# Nanobody substitutions against a Catenulispora DUF5678 protein

The target is a DUF5678 domain-containing protein from Catenulispora, possibly a single domain of it.

Target sequence: MITEPLPPLLAAVEHELTRQREEFATRYGMDLDLVAVVDEEAGTVVIAGECLKSWGPRTVLEARISRAGLRSETHAPDMLIVVYPASDQDPA

Starting nanobody, numbered sequentially along the chain: DVQLVESGGGLVQAGGSLGLSCAASGTISGYYVMGWYRQAPGKQREMVATSLSDERLRYADSAKGRFTISRDNAKNTVYLQMNSLKPEDTAVYYCNYRILTSDLKFESYWGQGTQVTVSS

Predicted complex (target, then binder):
């Protein structure tokens, strides 16, 4: 019943994945195999990839998502990065 | 495989309260969403409330303000507190876990259901 606006979220995530792949290819010569999966029921986008098991690619991507104004949670053991919109409420 | 055990259903008068719980046995890790669904006779099963995390909760319009979902991740248990119950809430309530597998496919696990009956 409850839905989130997924097309803008997916587009934002895909933009950041493109930038992540470009940075790692340029800076480290690495091809990152990252995939986004939409969960329409939960209103989230899940990012998967073997590279996320490595601390470097994972933490850089988490920081990108945060700087893009999005929220994320990382779910073990596959280190899936779950992305959703930031809360409207700012910390006091 | 995940096995789900619901408890807490029963008969209650309108205006009353009832708490449901659902414990999962087996290993649940990675991306998963816990939830409560209900089905009244002759109607389709509908979402009542879901929880991705402590901060990411969702409620059907019919449940907002009256029902509260919560979870205890250490026990793999999800709860539904139902207040201000109405006869329209009468249904079989099902616990659900929906997980994303390593093949990037969603799979659902359902409990056997627990009857909630709200009398006038």
């Amino acid at each position: 019943m409850i839905t989130e606006p997924l097309p803008p979220l997916l587009a934002a995530v895909e933009h950041e994945l493109t930038r992540q792949r470009e940075e790692f290819a340029t800076r480290y010569g690495m091809d990152l195999d990252l995939v986004a999966v939409v969960d329409e029921e939960a209103g989230t986008v899940v990012i998967a990839g073997e590279c996320l098991k490595s601390w470097g690619p994972r933490t850089v991507l988490e920081a990108r998502i945060s700087r893009a104004g999005l929220r994320s949670e990382t779910h073990a053991p596959d280190m899936l990065i779950v992305v959703y919109p930031a809360s409207d409420q700012d910390p006091a | 495989d995940v096995q789900l055990v619901e408890s807490g259903g029963g008969l209650v008068q309108a205006g009353g309260s009832l708490g449901l719980s659902c414990a999962a046995s087996g290993t649940i890790s990675g991306y998963y969403v816990m939830g409560w669904y209900r089905q009244a006779p002759g109607k389709q099963r509908e979402m009542v409330a879901t929880s991705l995390s402590d901060e990411r909760l969702r409620y059907a319009d019919s449940a907002k303000g009256r029902f509260t979902i919560s979870r205890d991740n250490a026990k793999n248990t999800v709860y539904l507190q139902m207040n201000s119950l109405k006869p329209e809430d009468t249904a079989v309530y099902y616990c659900n876990y929906r997980i994303l597998t390593s093949d990037l496919k969603f799979e659902s696990y359902w409990g056997q259901g627990t009857q909630v009956t709200v009398s006038s």

All structures and binding changes here are computed predictions for each variant, not measurements.

## 1. G30S, L52I and E55S

Are G30S, L52I and E55S predicted to strengthen binding?

Prediction: No, modelled binding gets weaker, so the starting design remains the baseline. In CDR1, S30 adds a backbone hydrogen bond to target H75, and in CDR2, I52 packs against target A42. Binder R58 also gains a bond to the target's E41 backbone. However, S55 trades glutamate's salt bridge with target R71 for a hydrogen bond to E73. That lost pairing may outweigh the gains, though no substitution is tested alone.

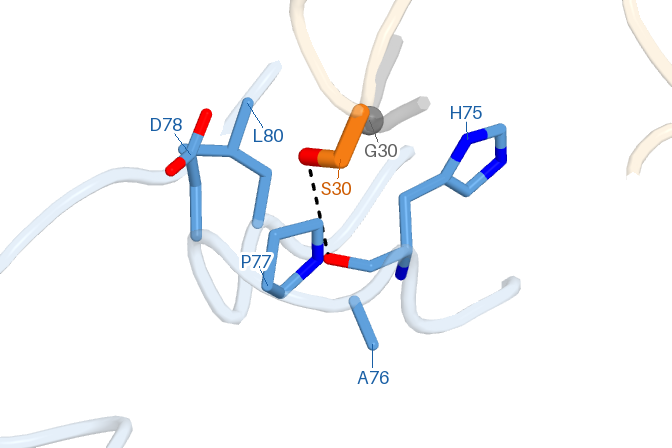
G30S beside target H75, A76 and P77, with the old side chain gray, the new one orange and target residues blue. Throughout, dashed lines are the polar contacts of just the one model drawn; the description keeps to bonds found in a majority of the models.

## 2. G30D, V33N and Y59D

Are G30D, V33N and Y59D likely to strengthen binding?

Prediction: No, they probably weaken it, and the baseline stands. Binder G30 and V33 in CDR1 only graze the target, Y59 in CDR2 has no lasting contact, and none of their replacements finds a partner. The contacts explain little, though extra negative charge may suit this acidic target poorly.

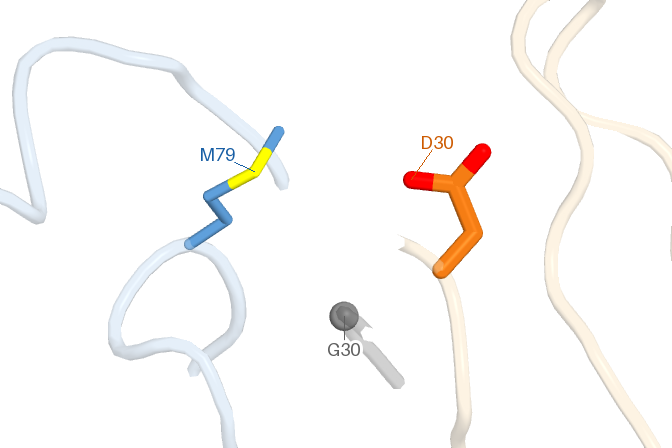
G30D with target M79, the old binder overlaid on the new pose.

## 3. R56Y

What happens to predicted binding in the R56Y variant?

Prediction: It likely falls sharply, so the baseline is kept. In CDR2, R56 hydrogen-bonds to the backbone of target A42 and lies against Y84. With tyrosine, the nanobody cannot be placed reliably. A rigid ring may fit badly where a flexible polar side chain can adjust.

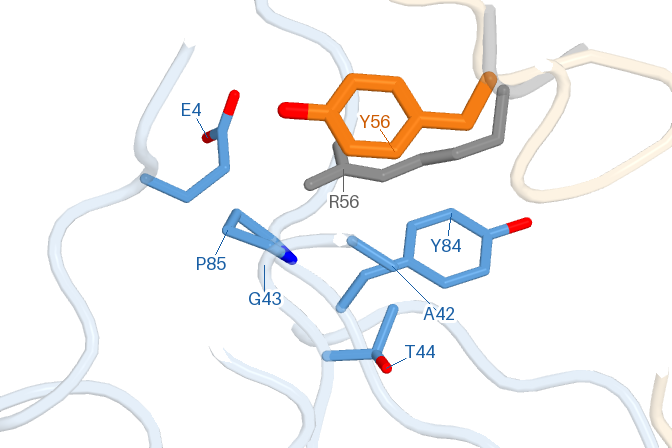
R56Y overlaid on the earlier pose, near target A42, T44 and Y84.

## 4. G30K, Y31F and R58I

Is the G30K, Y31F and R58I variant expected to bind more tightly or more loosely than the baseline?

Prediction: Far more loosely in the model, and it is dropped. Binder Y31 in CDR1 hydrogen-bonds to target D39 and T44 while packing against D39, V46 and V82, and phenylalanine lacks its hydroxyl. Isoleucine likewise cannot supply R58's side-chain bond to the target's A42 backbone. No dependable pose emerges, and these changes cannot be separated from the lysine at 30.

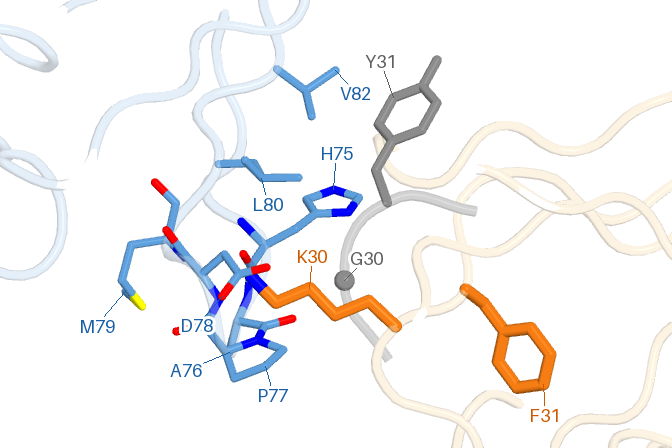
Y31F and G30K overlaid on the earlier pose, near target H75, L80 and V82.

## 5. G30Y, E55D and L104F

Do G30Y, E55D and L104F reduce predicted affinity?

Prediction: Yes, modelled affinity drops steeply, and the baseline holds. Binder L104 in CDR3 rests on a hydrophobic patch of target strands formed by V35, V37 and A48. Phenylalanine could crowd it, aspartate at 55 has less reach toward target R71, and tyrosine at 30 adds bulk. With the pose uncertain, each remains only a possible cause.

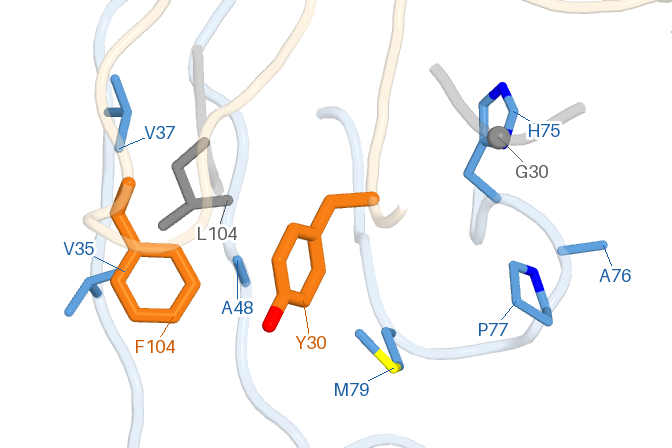
L104F and G30Y with target V35, V37, A48, H75 and P77.

## 6. G30I

Is G30I predicted to strengthen binding?

Prediction: No, computed binding gets weaker, and glycine stays. G30 merely brushes target H75, A76 and P77, whereas isoleucine packs against D78. A hydrophobic group is a poor partner for a carboxylate, and CDR1 may also need glycine's small size or flexibility.

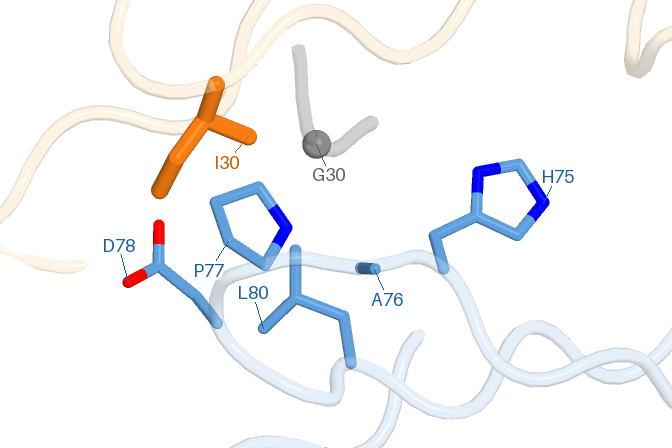
G30I near target H75, P77 and D78.

## 7. E55Y and R98N

Are E55Y and R98N likely to strengthen binding?

Prediction: No, they probably weaken it greatly, and neither is kept. Binder R98 in CDR3 forms salt bridges with target D39 and E41, while E55 pairs with target R71. Both replacements are neutral, and asparagine is much shorter than arginine. Losing these charge pairs plausibly explains why no trustworthy pose results.

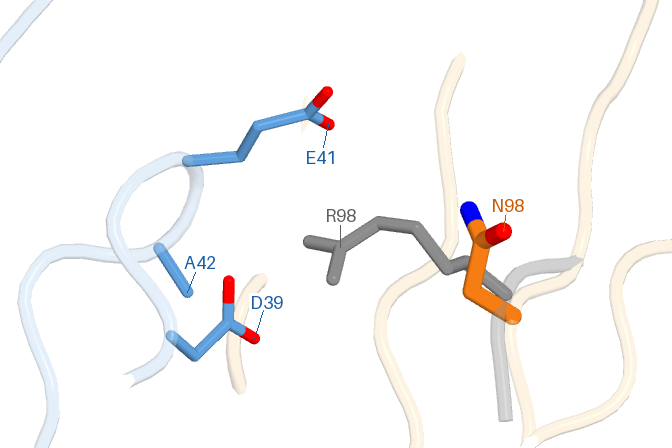
R98N overlaid on the earlier pose, beside target D39, E41 and A42.

## 8. Y31E, S53K and Y59L

What happens to predicted binding with Y31E, S53K and Y59L?

Prediction: It likely goes far down, leaving the baseline unchanged. Glutamate replaces the binder ring lying on target V46 and V82 with a charge. In CDR2, long lysine replaces a small serine that hydrogen-bonds to target E73. Either could account for the unresolved pose, while Y59 has no regular contact to lose.

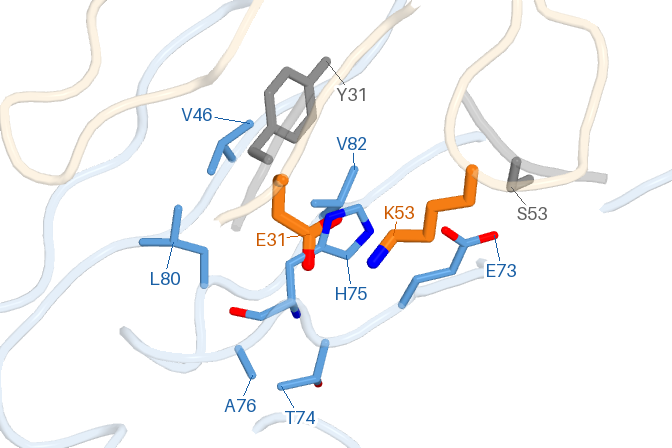
Y31E and S53K overlaid on the earlier pose, near target V46, E73 and V82.

## 9. R56Q

Is the R56Q variant expected to bind more tightly or more loosely than the baseline?

Prediction: More tightly in the model, and it becomes the baseline. Glutamine gives up arginine's bond to the target's A42 backbone, hydrogen-bonds to R71 instead and keeps the packing against Y84. The nanobody shifts, bringing its L52 onto Y84 too. A neutral, flexible amide can probably approach positive R71 more comfortably than another arginine can.

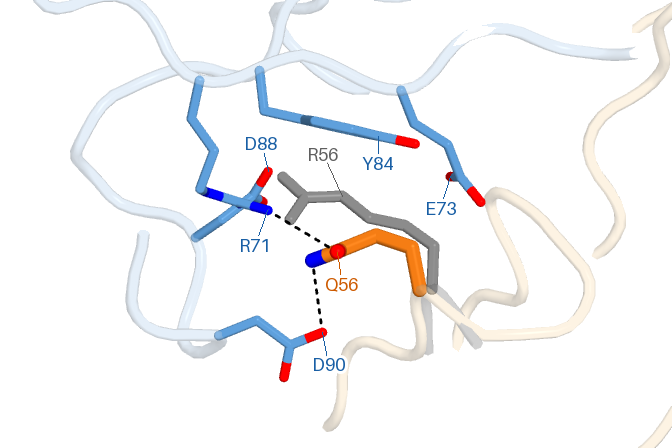
R56Q near target R71, E73 and Y84, the old binder overlaid on the new pose.

## 10. E55P

Does E55P reduce predicted affinity?

Prediction: Yes, modelled affinity decreases markedly, so the R56Q baseline stands. Binder E55 now sits near the like charge of target E73, without its earlier salt bridge. Proline removes that repulsion but makes no lasting contact, and the pose moves. Its constrained backbone may distort CDR2.

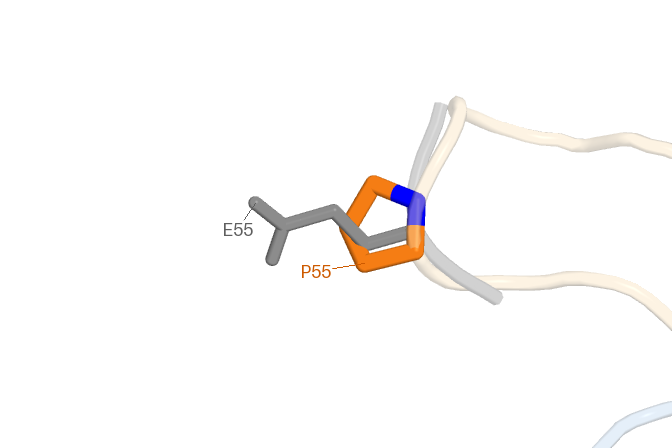
E55P, the old binder overlaid on the new pose, with no target residue close enough to draw.

## 11. L57Y and R58Q

Are L57Y and R58Q predicted to strengthen binding?

Prediction: Yes, computed binding strengthens, and both join the baseline. In the current pose, binder R58 only skims target P85, whereas Q58 packs against A42 and hydrogen-bonds to its backbone. The shorter amide seems well matched to this target loop. Position 57 has no stable contact before or after, though an indirect contribution remains possible.

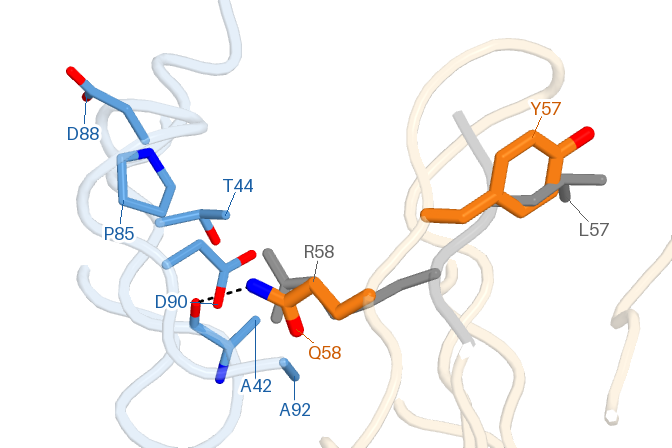
R58Q and L57Y with target A42, T44 and P85.

## 12. Y31R and F106Y

Are Y31R and F106Y likely to strengthen binding?

Prediction: No, they probably weaken it severely, and both are discarded. Binder Y31 now lies against target V46, H75, L80 and V82, a largely hydrophobic surface ill suited to arginine. In CDR3, F106 covers target V37, V38, D39 and V46, where an added hydroxyl might not fit. The variant has no reliable pose to distinguish these explanations.

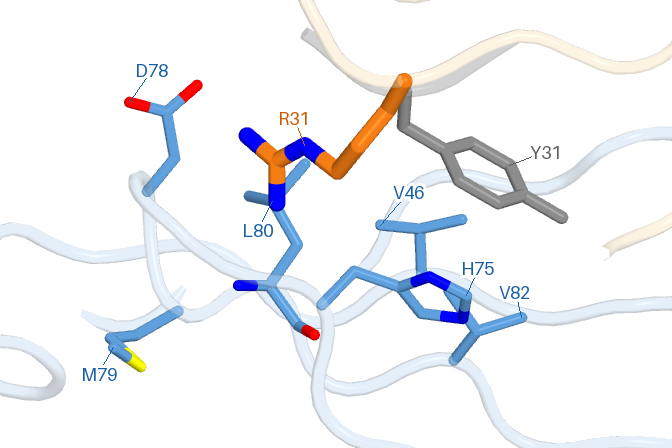
Y31R overlaid on the earlier pose, near target V46, H75, L80 and V82.

## 13. Y31N and Q58S

What happens to predicted binding with Y31N and Q58S?

Prediction: It likely drops a long way, and the baseline is retained. Asparagine offers little to the hydrophobic surface beneath binder Y31, and serine may be too short to reach target A42 as Q58 does. The placement becomes uncertain, and either substitution could be responsible.

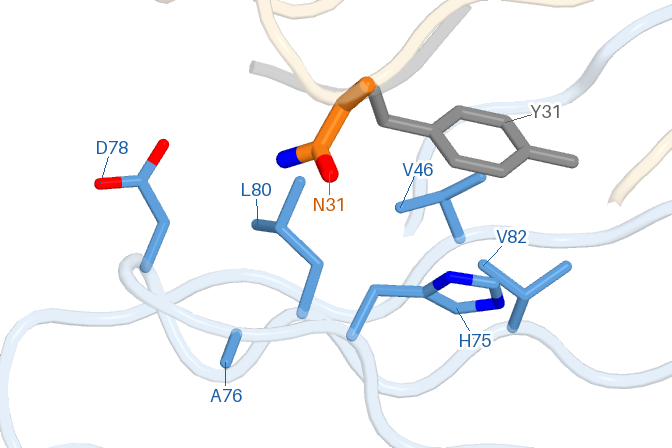
Y31N overlaid on the earlier pose, near target V46, H75, L80 and V82.

## 14. R98H

Is the R98H variant expected to bind more tightly or more loosely than the baseline?

Prediction: Much more loosely in the model, so arginine stays. Histidine still touches target D39 and E41, but the salt bridge to D39 becomes a hydrogen bond. The binder's framework Y37 switches its bond to the E41 backbone, while Y31 loses its packing on target V46 and Q58 on A42. This acidic site appears to need arginine's charge and reach.

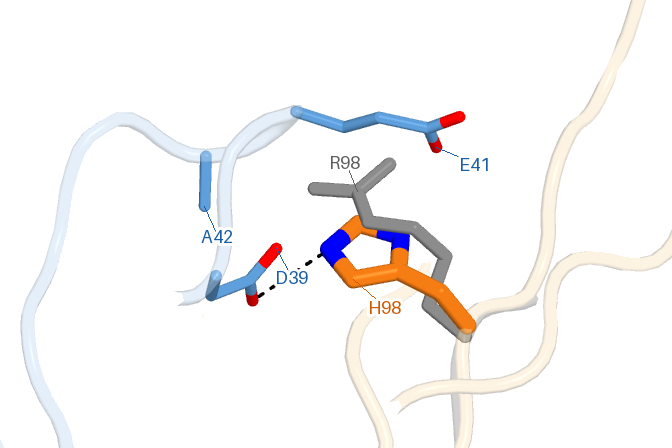
R98H beside target D39, E41 and A42.

## 15. L52V and Y59W

Do L52V and Y59W reduce predicted affinity?

Prediction: Yes, computed affinity falls substantially, and neither is carried forward. The shorter V52 keeps leucine's contact with target Y84 but loses T44, and W59 finds no consistent partner. As the pose shifts, binder Y31 regains hydrogen bonds to target D39 and T44 but leaves H75, and F106 leaves target V46. The restored bonds apparently do not make up for the altered packing.

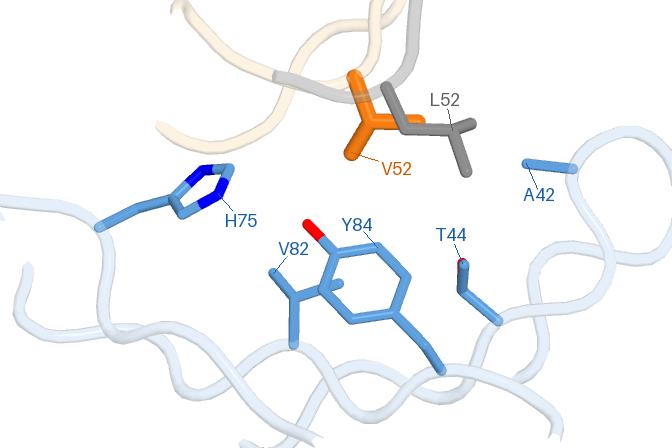
L52V near target T44, V82 and Y84.

## 16. D54E, E55R and F106W

Are D54E, E55R and F106W predicted to strengthen binding?

Prediction: Yes, modelled binding strengthens, making this the baseline. Reversing the charge at binder position 55 turns a faint contact with target E73 into a salt bridge. W106 keeps the packing on target D39 and V46, loses that on V37, and hydrogen-bonds to the V38 backbone, which phenylalanine cannot do. Binder L100 gains contact with target V46, while L52 leaves T44. Position 54 stays unengaged, so R55 and W106 are the likelier contributors, though neither is isolated.

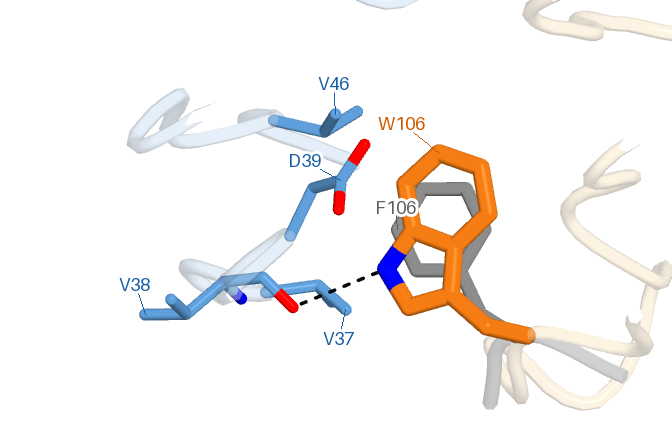
F106W beside target V37, V38, D39 and V46.

## 17. S102P

Is S102P likely to strengthen binding?

Prediction: No, it is probably neutral, and the baseline keeps serine. Neither residue at this CDR3 position makes sustained contact with the target, and the loop seems to tolerate proline's stiffness.

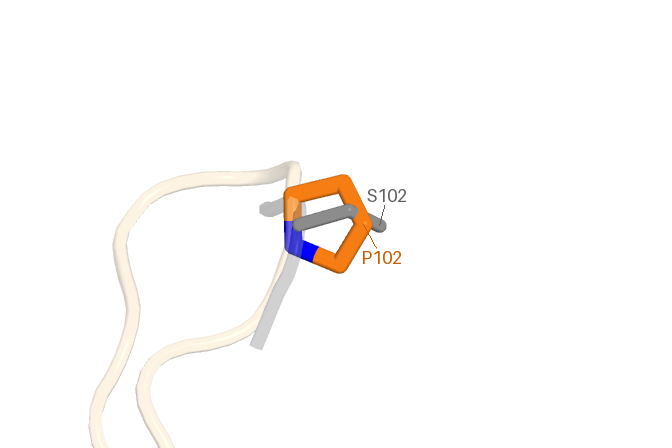
S102P, with no target residue close enough to draw.

## 18. Q58I

What happens to predicted binding in the Q58I variant?

Prediction: It likely goes down, so glutamine stays. Isoleucine still packs against target A42 but cannot hydrogen-bond to its backbone. Binder Y31 gains contact with target L80, and L52 with T44, yet these do not appear to compensate. The amide's bond probably matters here.

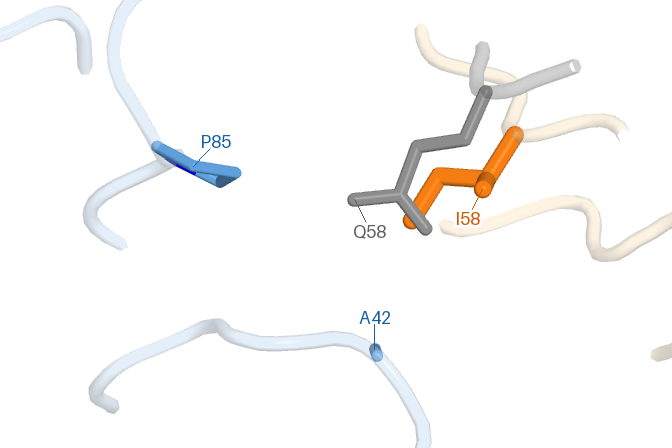
Q58I beside target A42 and P85.

## The best design

Candidate 16 is the best overall, with a confidently modelled interface and far stronger predicted binding than the start. It carries D54E, E55R, R56Q, L57Y, R58Q and F106W.

Final sequence: DVQLVESGGGLVQAGGSLGLSCAASGTISGYYVMGWYRQAPGKQREMVATSLSERQYQYADSAKGRFTISRDNAKNTVYLQMNSLKPEDTAVYYCNYRILTSDLKWESYWGQGTQVTVSS

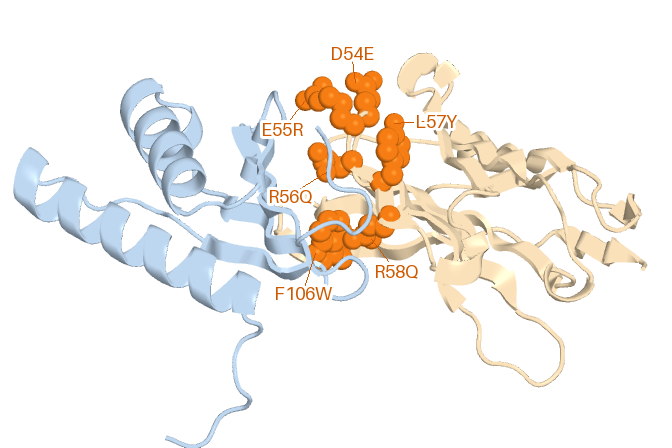
The final complex, with the target pale blue, the binder pale orange and side chains that differ from the start as orange spheres.

## What does this target want from a binder?

The predictions favor hydrophobic side chains over the target's strands: binder Y31 on V46, H75 and V82, L100 on V46, L104 on V35, V37 and A48, and L52 on Y84. At 106, tryptophan combines packing with a bond to the target's V38 backbone.

Around that packing, they favor matched charges and hydrogen bonds. Binder R98 pairs with target D39, and R55 and S53 engage E73. Flexible, neutral glutamines suit positions 56 and 58, bonding to target R71 and the A42 backbone. Binder Y37, Y59 and K64 add contacts with target E41, Q89 and D88, respectively.

Single substitutions argue against isoleucine at 30 or 58, proline at 55, tyrosine at 56 and histidine at 98. Replacing Y31 also looks risky, although it is only tested alongside other changes. Extra contact alone is not enough: the predictions favor side chains whose chemistry matches the surface they touch.